# Mutating an antibody Fv against a Rap1a domain protein

The surface covered by this antibody was a largely helical face of a Rap1a immunity protein domain-containing protein from Rhodocyclales, where arginines and acidic side chains lay among tyrosines and small nonpolar patches. Every structure here was computed, and every verdict on binding came from a prediction for the interface, not from a measurement.

Target sequence: MKFLVLIVALFAVPAHAYSGKELREDCLAAEGAFAASAASPNAYQSPRGARCLGYLEGFVDGYAVSDHLAESVGVTLNAFCLPKSADLSYRLVRSVLAYLDRQPPNPESSTATLVAAALSRTFPCAEPLEPRR

Starting Fv: VH: EVQLQESGPSLVKPSQTLSLTCSVTGDSIKDLSLSWIRKFPGNKLEYMGYIYYSGATFYHPSLKSRISITRDTSKNQYYLQLNSVTTEDTATYYCARNGLDYWGQGTSVTVSS VL: DIVLTQSPATLSVTPGDSVSLSCRASQSVGRVLHWYQQKSHESPRLLIKYAKERASGIPSRFSGSGSGTDFTLSINSVETEDFGMYFCQQDALRPLTFGGGTKLEIK

The predicted pose of the binder on its target:
Amino acid sequence: MKFLVLIVALFAVPAHAYSGKELREDCLAAEGAFAASAASPNAYQSPRGARCLGYLEGFVDGYAVSDHLAESVGVTLNAFCLPKSADLSYRLVRSVLAYLDRQPPNPESSTATLVAAALSRTFPCAEPLEPRR
Amino acid sequence: EVQLQESGPSLVKPSQTLSLTCSVTGDSIKDLSLSWIRKFPGNKLEYMGYIYYSGATFYHPSLKSRISITRDTSKNQYYLQLNSVTTEDTATYYCARNGLDYWGQGTSVTVSS
Amino acid sequence: DIVLTQSPATLSVTPGDSVSLSCRASQSVGRVLHWYQQKSHESPRLLIKYAKERASGIPSRFSGSGSGTDFTLSINSVETEDFGMYFCQQDALRPLTFGGGTKLEIK
């Protein structure tokens, strides 16, 4: 009884993965902050906007590290290729919102999968997976 | 299966307010986002704006001063209101769910005196 | 606003012909470019999403290609039910915009 109760308490509130619905709502708040402040860097001041931007920027930073490490063994990860632009954060938010608008309101795919799918479509690499020419 | 149907007047006089309804069957609109699109004579499509399932709205900048998109979740309906219409607002008006993958039948509106 | 320019404005063909419809964006949209068909007295129907992904229920004779600013919708062996209007649409940046359309008509 005590051991079972302790196990249930440890898993009674599972660590909820950040859902596609939560991402969509948070990124709508982030996009609204960009529009309201015209080139304002203050999209982080909204708790929901900050969660969106933190997730997306963490995702792309993690990808960049993985790509850098893959290069040390002669592999290039060509899932997506981000531009060097001052408005990258806004474009990340737009990419995800545009993609999620074409999904069910509560997509069954993991949020990281949805972000990867969005970014691969918005930011294709110059060197495609298939041979050119 | 989700179904969308536009309804409202087919004729509106200049300077009046155009009011349209999009009725939804087959699902609750609490989890839906809806866009309004219009098609002018000459086959030009204009994205007018949307209302998100959270209640957040976006309007095309050229319409922002005249447009309102609202909903009533208890009636499972969305509404478009366009103020101060002119003959240039003559068009077929569509509602479409998120991703624009499913559209209503459209309703033709003529603005004429 | 991102302007989408479709060409040709009208394309007259015989059933069985293969055709290509062009859409050019005024600035890059990546692959965030979608294609719609609208037949007479019908509502628009999504054909292709993200430049090349066929929507559910769309026949394999429809295909899309392109990235950045130049996009093509191809119809291999046009059928009689394919005549009508074709529109491209982008939602990479707000406001969402449509192309001016290409009319596919019988010769």

Antibody residues are labelled heavy or light and numbered sequentially along each chain, not by an antibody scheme. Each trial began from the baseline, the best design up to that point.

## Trial 1: heavy G99S

Heavy G99, in CDR-H3, hydrogen-bonded through its backbone to target D101 and R102. Judged against the baseline, the serine variant's predicted hold on the target was looser, and it was set aside. Serine kept the bond to target R102 and rested against that residue, but lost the bond to target D101. The loop may have needed glycine's small size or flexibility.

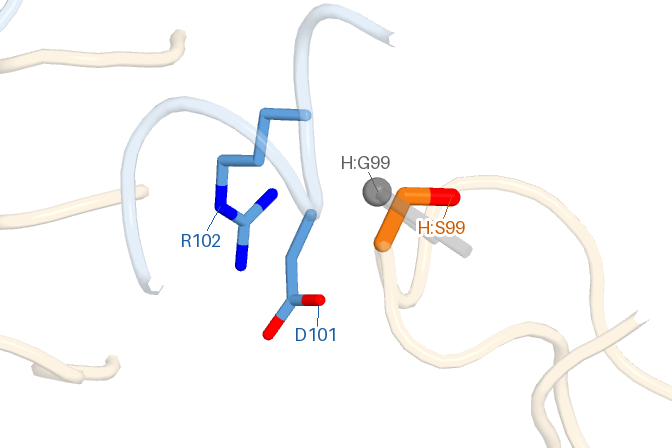
Heavy G99S beside target D101 and R102, with the old side chain gray, the new one orange and target residues blue. Each close-up shows one of several predicted models, with close polar atoms joined by dashes; only those that persist from model to model count as bonds in the text.

## Trial 2: light G30A

Light G30, in CDR-L1, only grazed target R121, T122 and P124. When alanine was introduced, the predicted complex was far weaker, and glycine stayed. The variant could not be placed reliably on the target. Possibly the added methyl group crowded the interface or disfavored a backbone turn open to glycine.

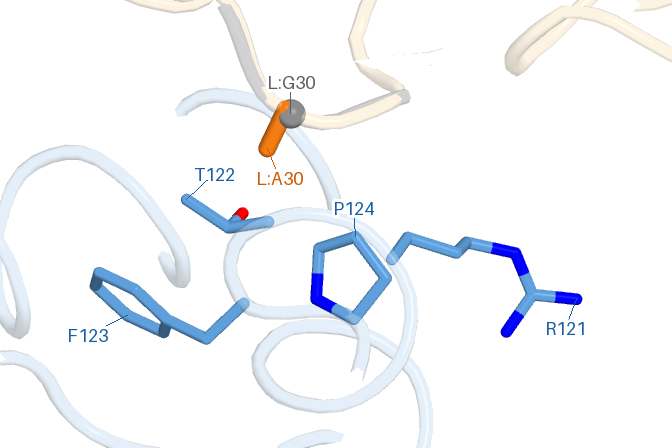
Light G30A, overlaid on the baseline pose, near target R121, T122, F123 and P124.

## Trial 3: light L96F

Light L96, in CDR-L3, had no consistent contact with the target. The phenylalanine variant was predicted to perform better than the baseline and replaced it. The ring lay against target R94, while heavy Y53 gained a hydrogen bond to target R24 and contact with target L28. The larger side chain probably reached across a gap that leucine left open.

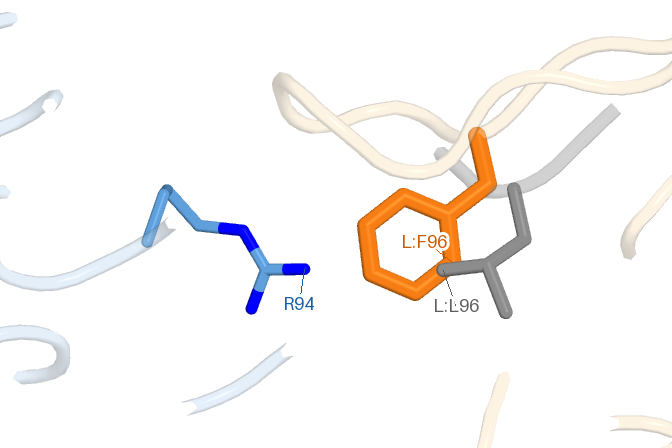
Light L96F beside target R94.

## Trial 4: light A55L

Light A55, in CDR-L2, also lacked a lasting target contact. With leucine there, predicted binding held steady, and the baseline was retained. Leucine found no partner either, suggesting that the position lay out of reach. Heavy Y53 lost its hydrogen bond to target R24 at no evident cost.

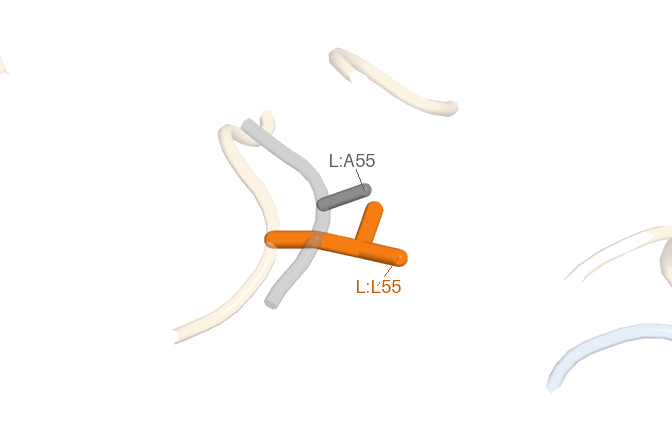
Light A55L, with no target residue near enough to show.

## Trial 5: light Q89D and light R94L

In CDR-L3, light Q89 hydrogen-bonded to target R102, and light R94 formed a salt bridge with target E31. The computed call for the pair was greatly weakened binding, and both were dropped. No dependable pose emerged. Leucine could not preserve the salt bridge, and aspartate may have buried a charge unfavorably, but the two effects were not separated.

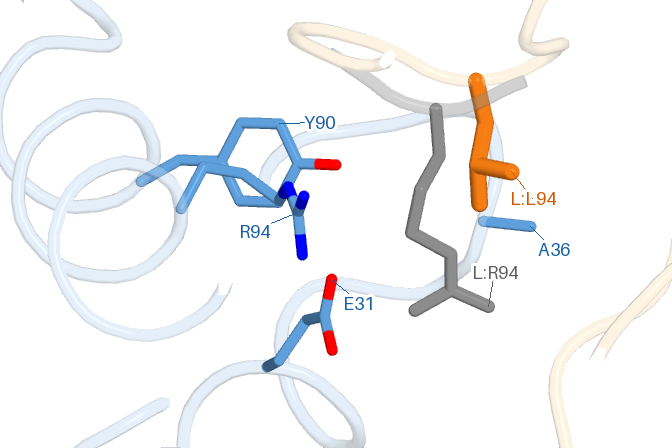
Light R94L, overlaid on the baseline pose, near target E31, A36, Y90 and R94.

## Trial 6: heavy Y53F and heavy N98E

Heavy Y53, in CDR-H2, lay against target R24, E25 and L28 and hydrogen-bonded to that arginine; heavy N98, in CDR-H3, touched target D101. Had these mutations gone ahead, the baseline would have remained by far the better predicted binder, so neither was kept. The variant's placement was uncertain. Removing the tyrosine hydroxyl, bringing a negative charge near target D101, or both could have been responsible.

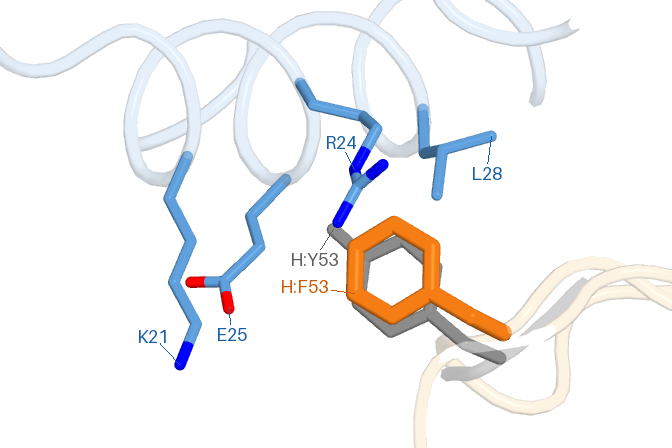
Heavy Y53F, overlaid on the baseline pose, near target K21, R24, E25 and L28.

## Trial 7: light D91Y

Light D91, in CDR-L3, made a salt bridge with target R102 and a backbone hydrogen bond to target R94. Compared with the baseline, the tyrosine variant's modelled hold was much looser, and it was discarded. No convincing arrangement of the complex was found. A bulky neutral ring probably both deprived target R102 of a countercharge and crowded its surroundings.

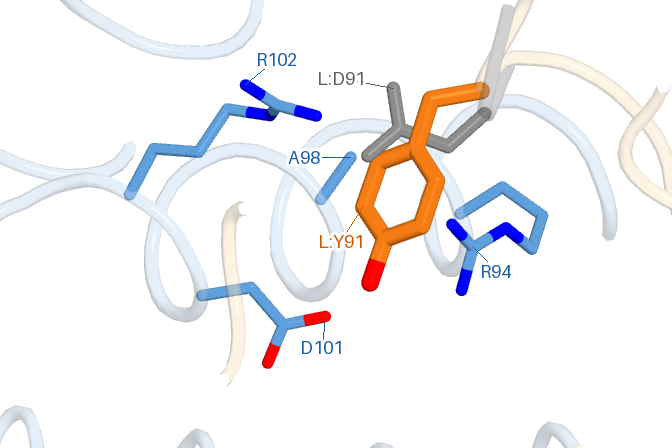
Light D91Y, overlaid on the baseline pose, near target R94, A98, D101 and R102.

## Trial 8: light R31G

Light R31, in CDR-L1, touched target R121 and P124 and shared a backbone hydrogen bond with the former, placing two positive charges close together. When glycine was introduced, the predicted complex was tighter, and this variant became the baseline.

Glycine bonded to the backbone of target T122 instead. Light E53 settled against target R121, and new backbone hydrogen bonds joined light S28 to target R91 and light R94 to target Y90. Light Y36 and Q89 lost their bonds to target R102. Relief of charge repulsion, perhaps helped by a more flexible loop, was a plausible explanation.

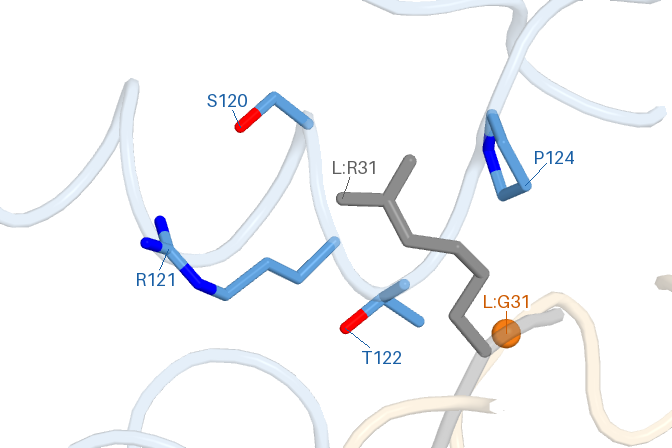
Light R31G beside target S120, R121, T122 and P124.

## Trial 9: light V32A

Light V32, in CDR-L1, rested on target T122. The alanine variant performed on par with the baseline in the prediction and was not adopted. Alanine only brushed the threonine, and hydrogen bonds from heavy G99 to target R102 and light Y50 to target A98 disappeared. Light D91 also ceased to sit near the like-charged target D101, which may have offset those losses.

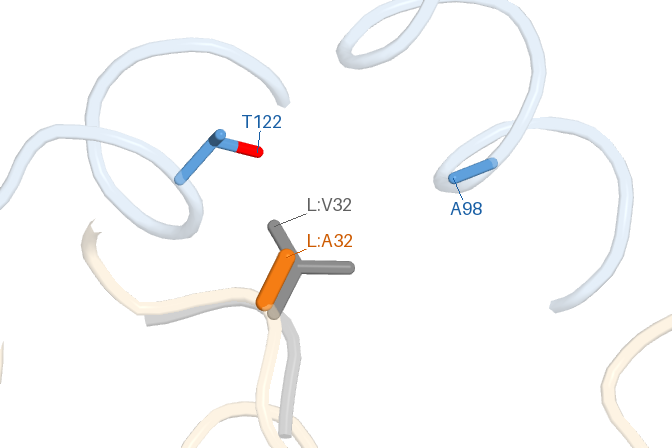
Light V32A beside target A98 and T122.

## Trial 10: heavy L32Y

Heavy L32, in CDR-H1, made no persistent target contact. With tyrosine, computed binding stayed about level, and the baseline stood. The ring did not engage the target either. Shifts elsewhere apparently balanced: light Y36 regained its bond to target R102, for example, while heavy N98 left target D101.

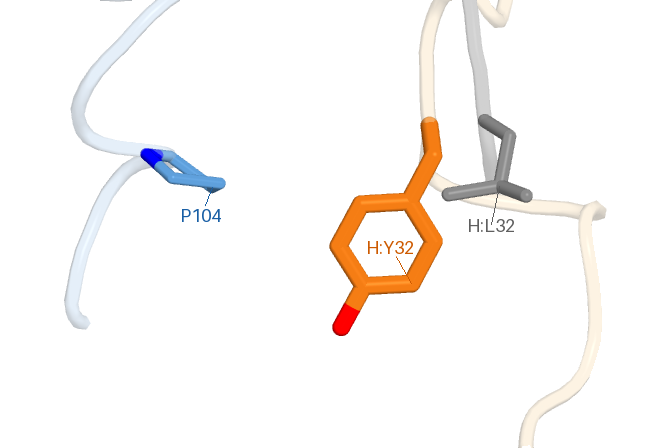
Heavy L32Y near target P104.

## Trial 11: heavy G99F

In this baseline, heavy G99 made a backbone hydrogen bond to target R102. The predicted call for phenylalanine was weakened binding, so glycine remained. The bond survived and the ring met target D101, but heavy N98 lost contact with that aspartate, and light R94 lost its bond to target Y90. Together with the serine result, this suggested that side chains fitted poorly here, whether small or large.

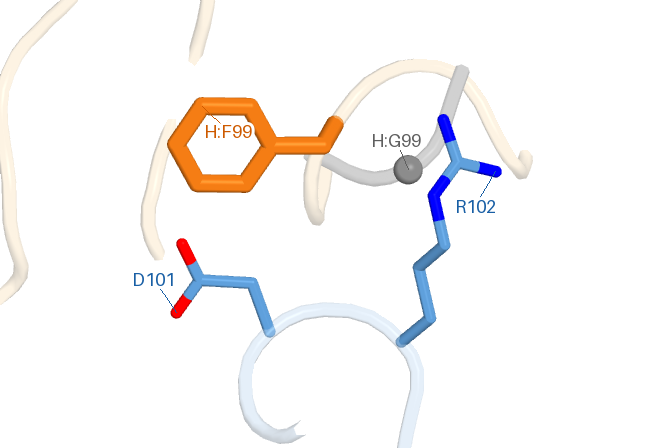
Heavy G99F beside target D101 and R102.

## Trial 12: heavy L32Y and light A92L

Heavy L32 still had no regular target partner, and light A92, in CDR-L3, only skimmed target R94. With both mutations in place, the baseline was outperformed as a predicted binder, and the pair was carried forward.

Light L92 packed against target R94 and T122 and made a backbone hydrogen bond to that arginine. Heavy Y32 and D31 met target P105, and heavy D101 gained a salt bridge with target R102. The backbone bond of heavy G99 moved from target R102 to target D101. Since heavy L32Y alone had been neutral, the added leucine packing probably mattered, either by itself or in cooperation with the tyrosine.

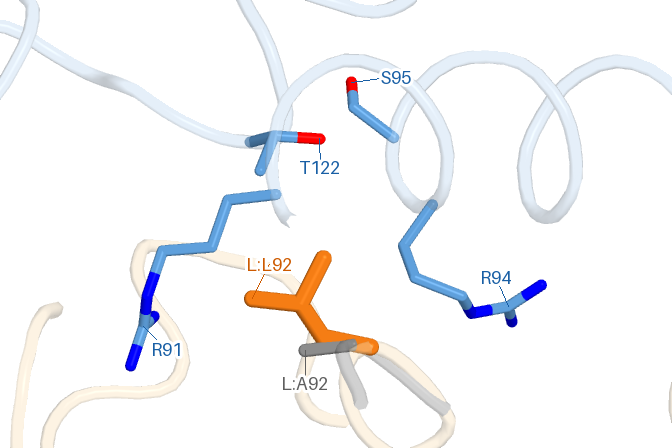
Light A92L beside target R91, R94, S95 and T122.

## Trial 13: heavy D31S

Heavy D31, in CDR-H1, now leaned on target P105. Judged against the baseline, the serine variant's predicted hold was neither firmer nor looser, and aspartate was kept. Serine preserved the proline contact, which seemed to need no charge. The links from heavy G99 to target D101 and heavy D101 to target R102 vanished without a clear penalty.

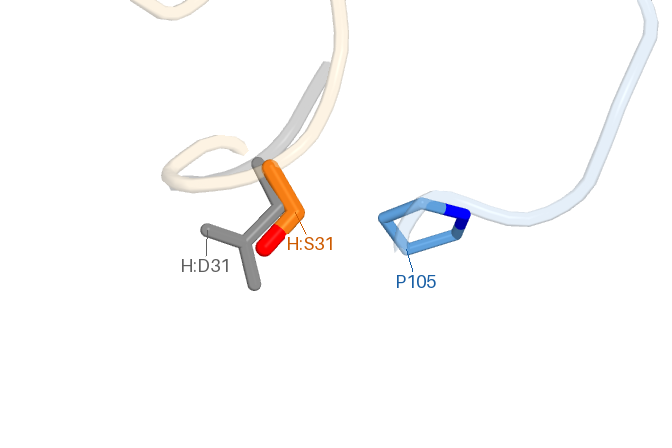
Heavy D31S beside target P105.

## Trial 14: heavy S33G

Heavy S33, in CDR-H1, had only marginal contact with target D101. When glycine was introduced, the modelled complex was about as tight as before, leaving the baseline in place. Glycine made no stable contact, and the same links were lost as in the previous trial. Heavy N98 returned to target D101, perhaps compensating.

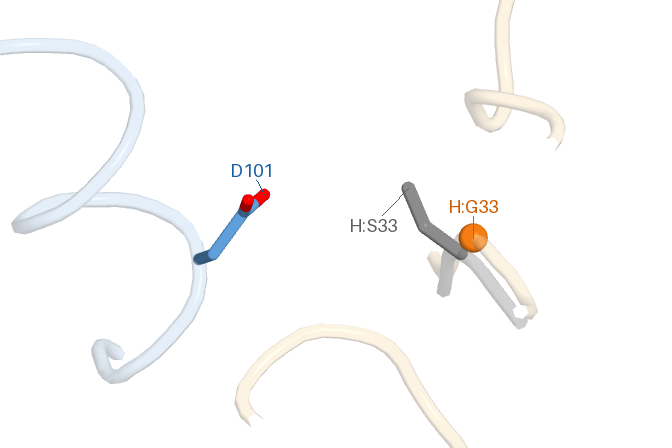
Heavy S33G near target D101.

## Trial 15: light Y50H and light D91E

Light Y50, in CDR-L2, lay against target Y99 and R121, while light D91 bonded to target R94 and R102. The double mutant was predicted to perform worse than the baseline and was rejected. Both new residues kept those contacts, but the longer glutamate approached the like-charged target D101, and heavy D101 lost its salt bridge with target R102. Repulsion or histidine's smaller ring could have contributed; neither mutation was tested alone.

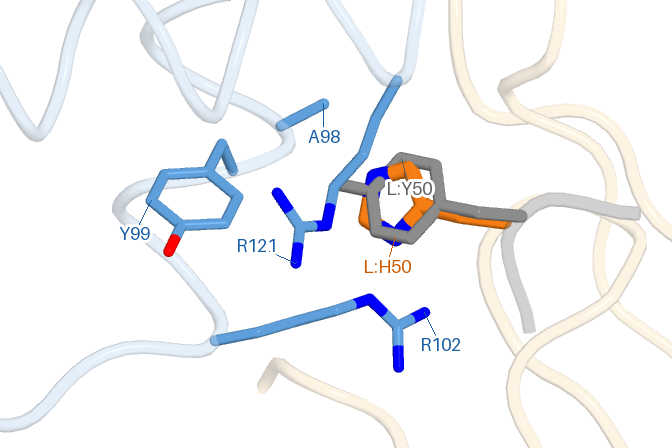
Light Y50H beside target A98, Y99, R102 and R121.

## The final design: heavy L32Y with light R31G, A92L and L96F

The best design came from trial 12. It was predicted to bind far better than the starting Fv, and its interface was modelled with confidence.

Final Fv: VH: EVQLQESGPSLVKPSQTLSLTCSVTGDSIKDYSLSWIRKFPGNKLEYMGYIYYSGATFYHPSLKSRISITRDTSKNQYYLQLNSVTTEDTATYYCARNGLDYWGQGTSVTVSS VL: DIVLTQSPATLSVTPGDSVSLSCRASQSVGGVLHWYQQKSHESPRLLIKYAKERASGIPSRFSGSGSGTDFTLSINSVETEDFGMYFCQQDLLRPFTFGGGTKLEIK

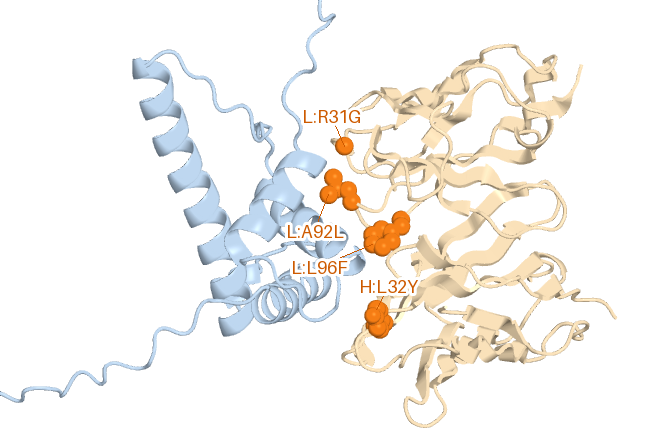
The whole final complex, with the target pale blue, the binder pale orange and side chains changed from the start as orange spheres.

## What this target wants from a binder

The predictions favored an interface built around the target's arginines. Light D91, light H34 and heavy D101 met target R102, while acidic light E53 and aromatic light Y50 met target R121. Large nonpolar side chains at light 92 and 96 suited target R94, probably because arginine offers a long hydrocarbon stem and a flat head for packing. Light R94 supplied a positive partner for target E31, and heavy Y52, Y53 and Y32 covered target L28, R24 and P105, respectively.

Glycine was favored over the alternatives tried at heavy 99, light 30 and light 31, whereas heavy 31, heavy 33, light 32 and light 55 tolerated their substitutions. The predictions argued against placing a positive side chain beside target R121 or a bulky neutral one at light 91. More tentatively, because the evidence came from paired mutations, they also discouraged bringing acidic groups toward target D101 or giving up the salt bridge to target E31.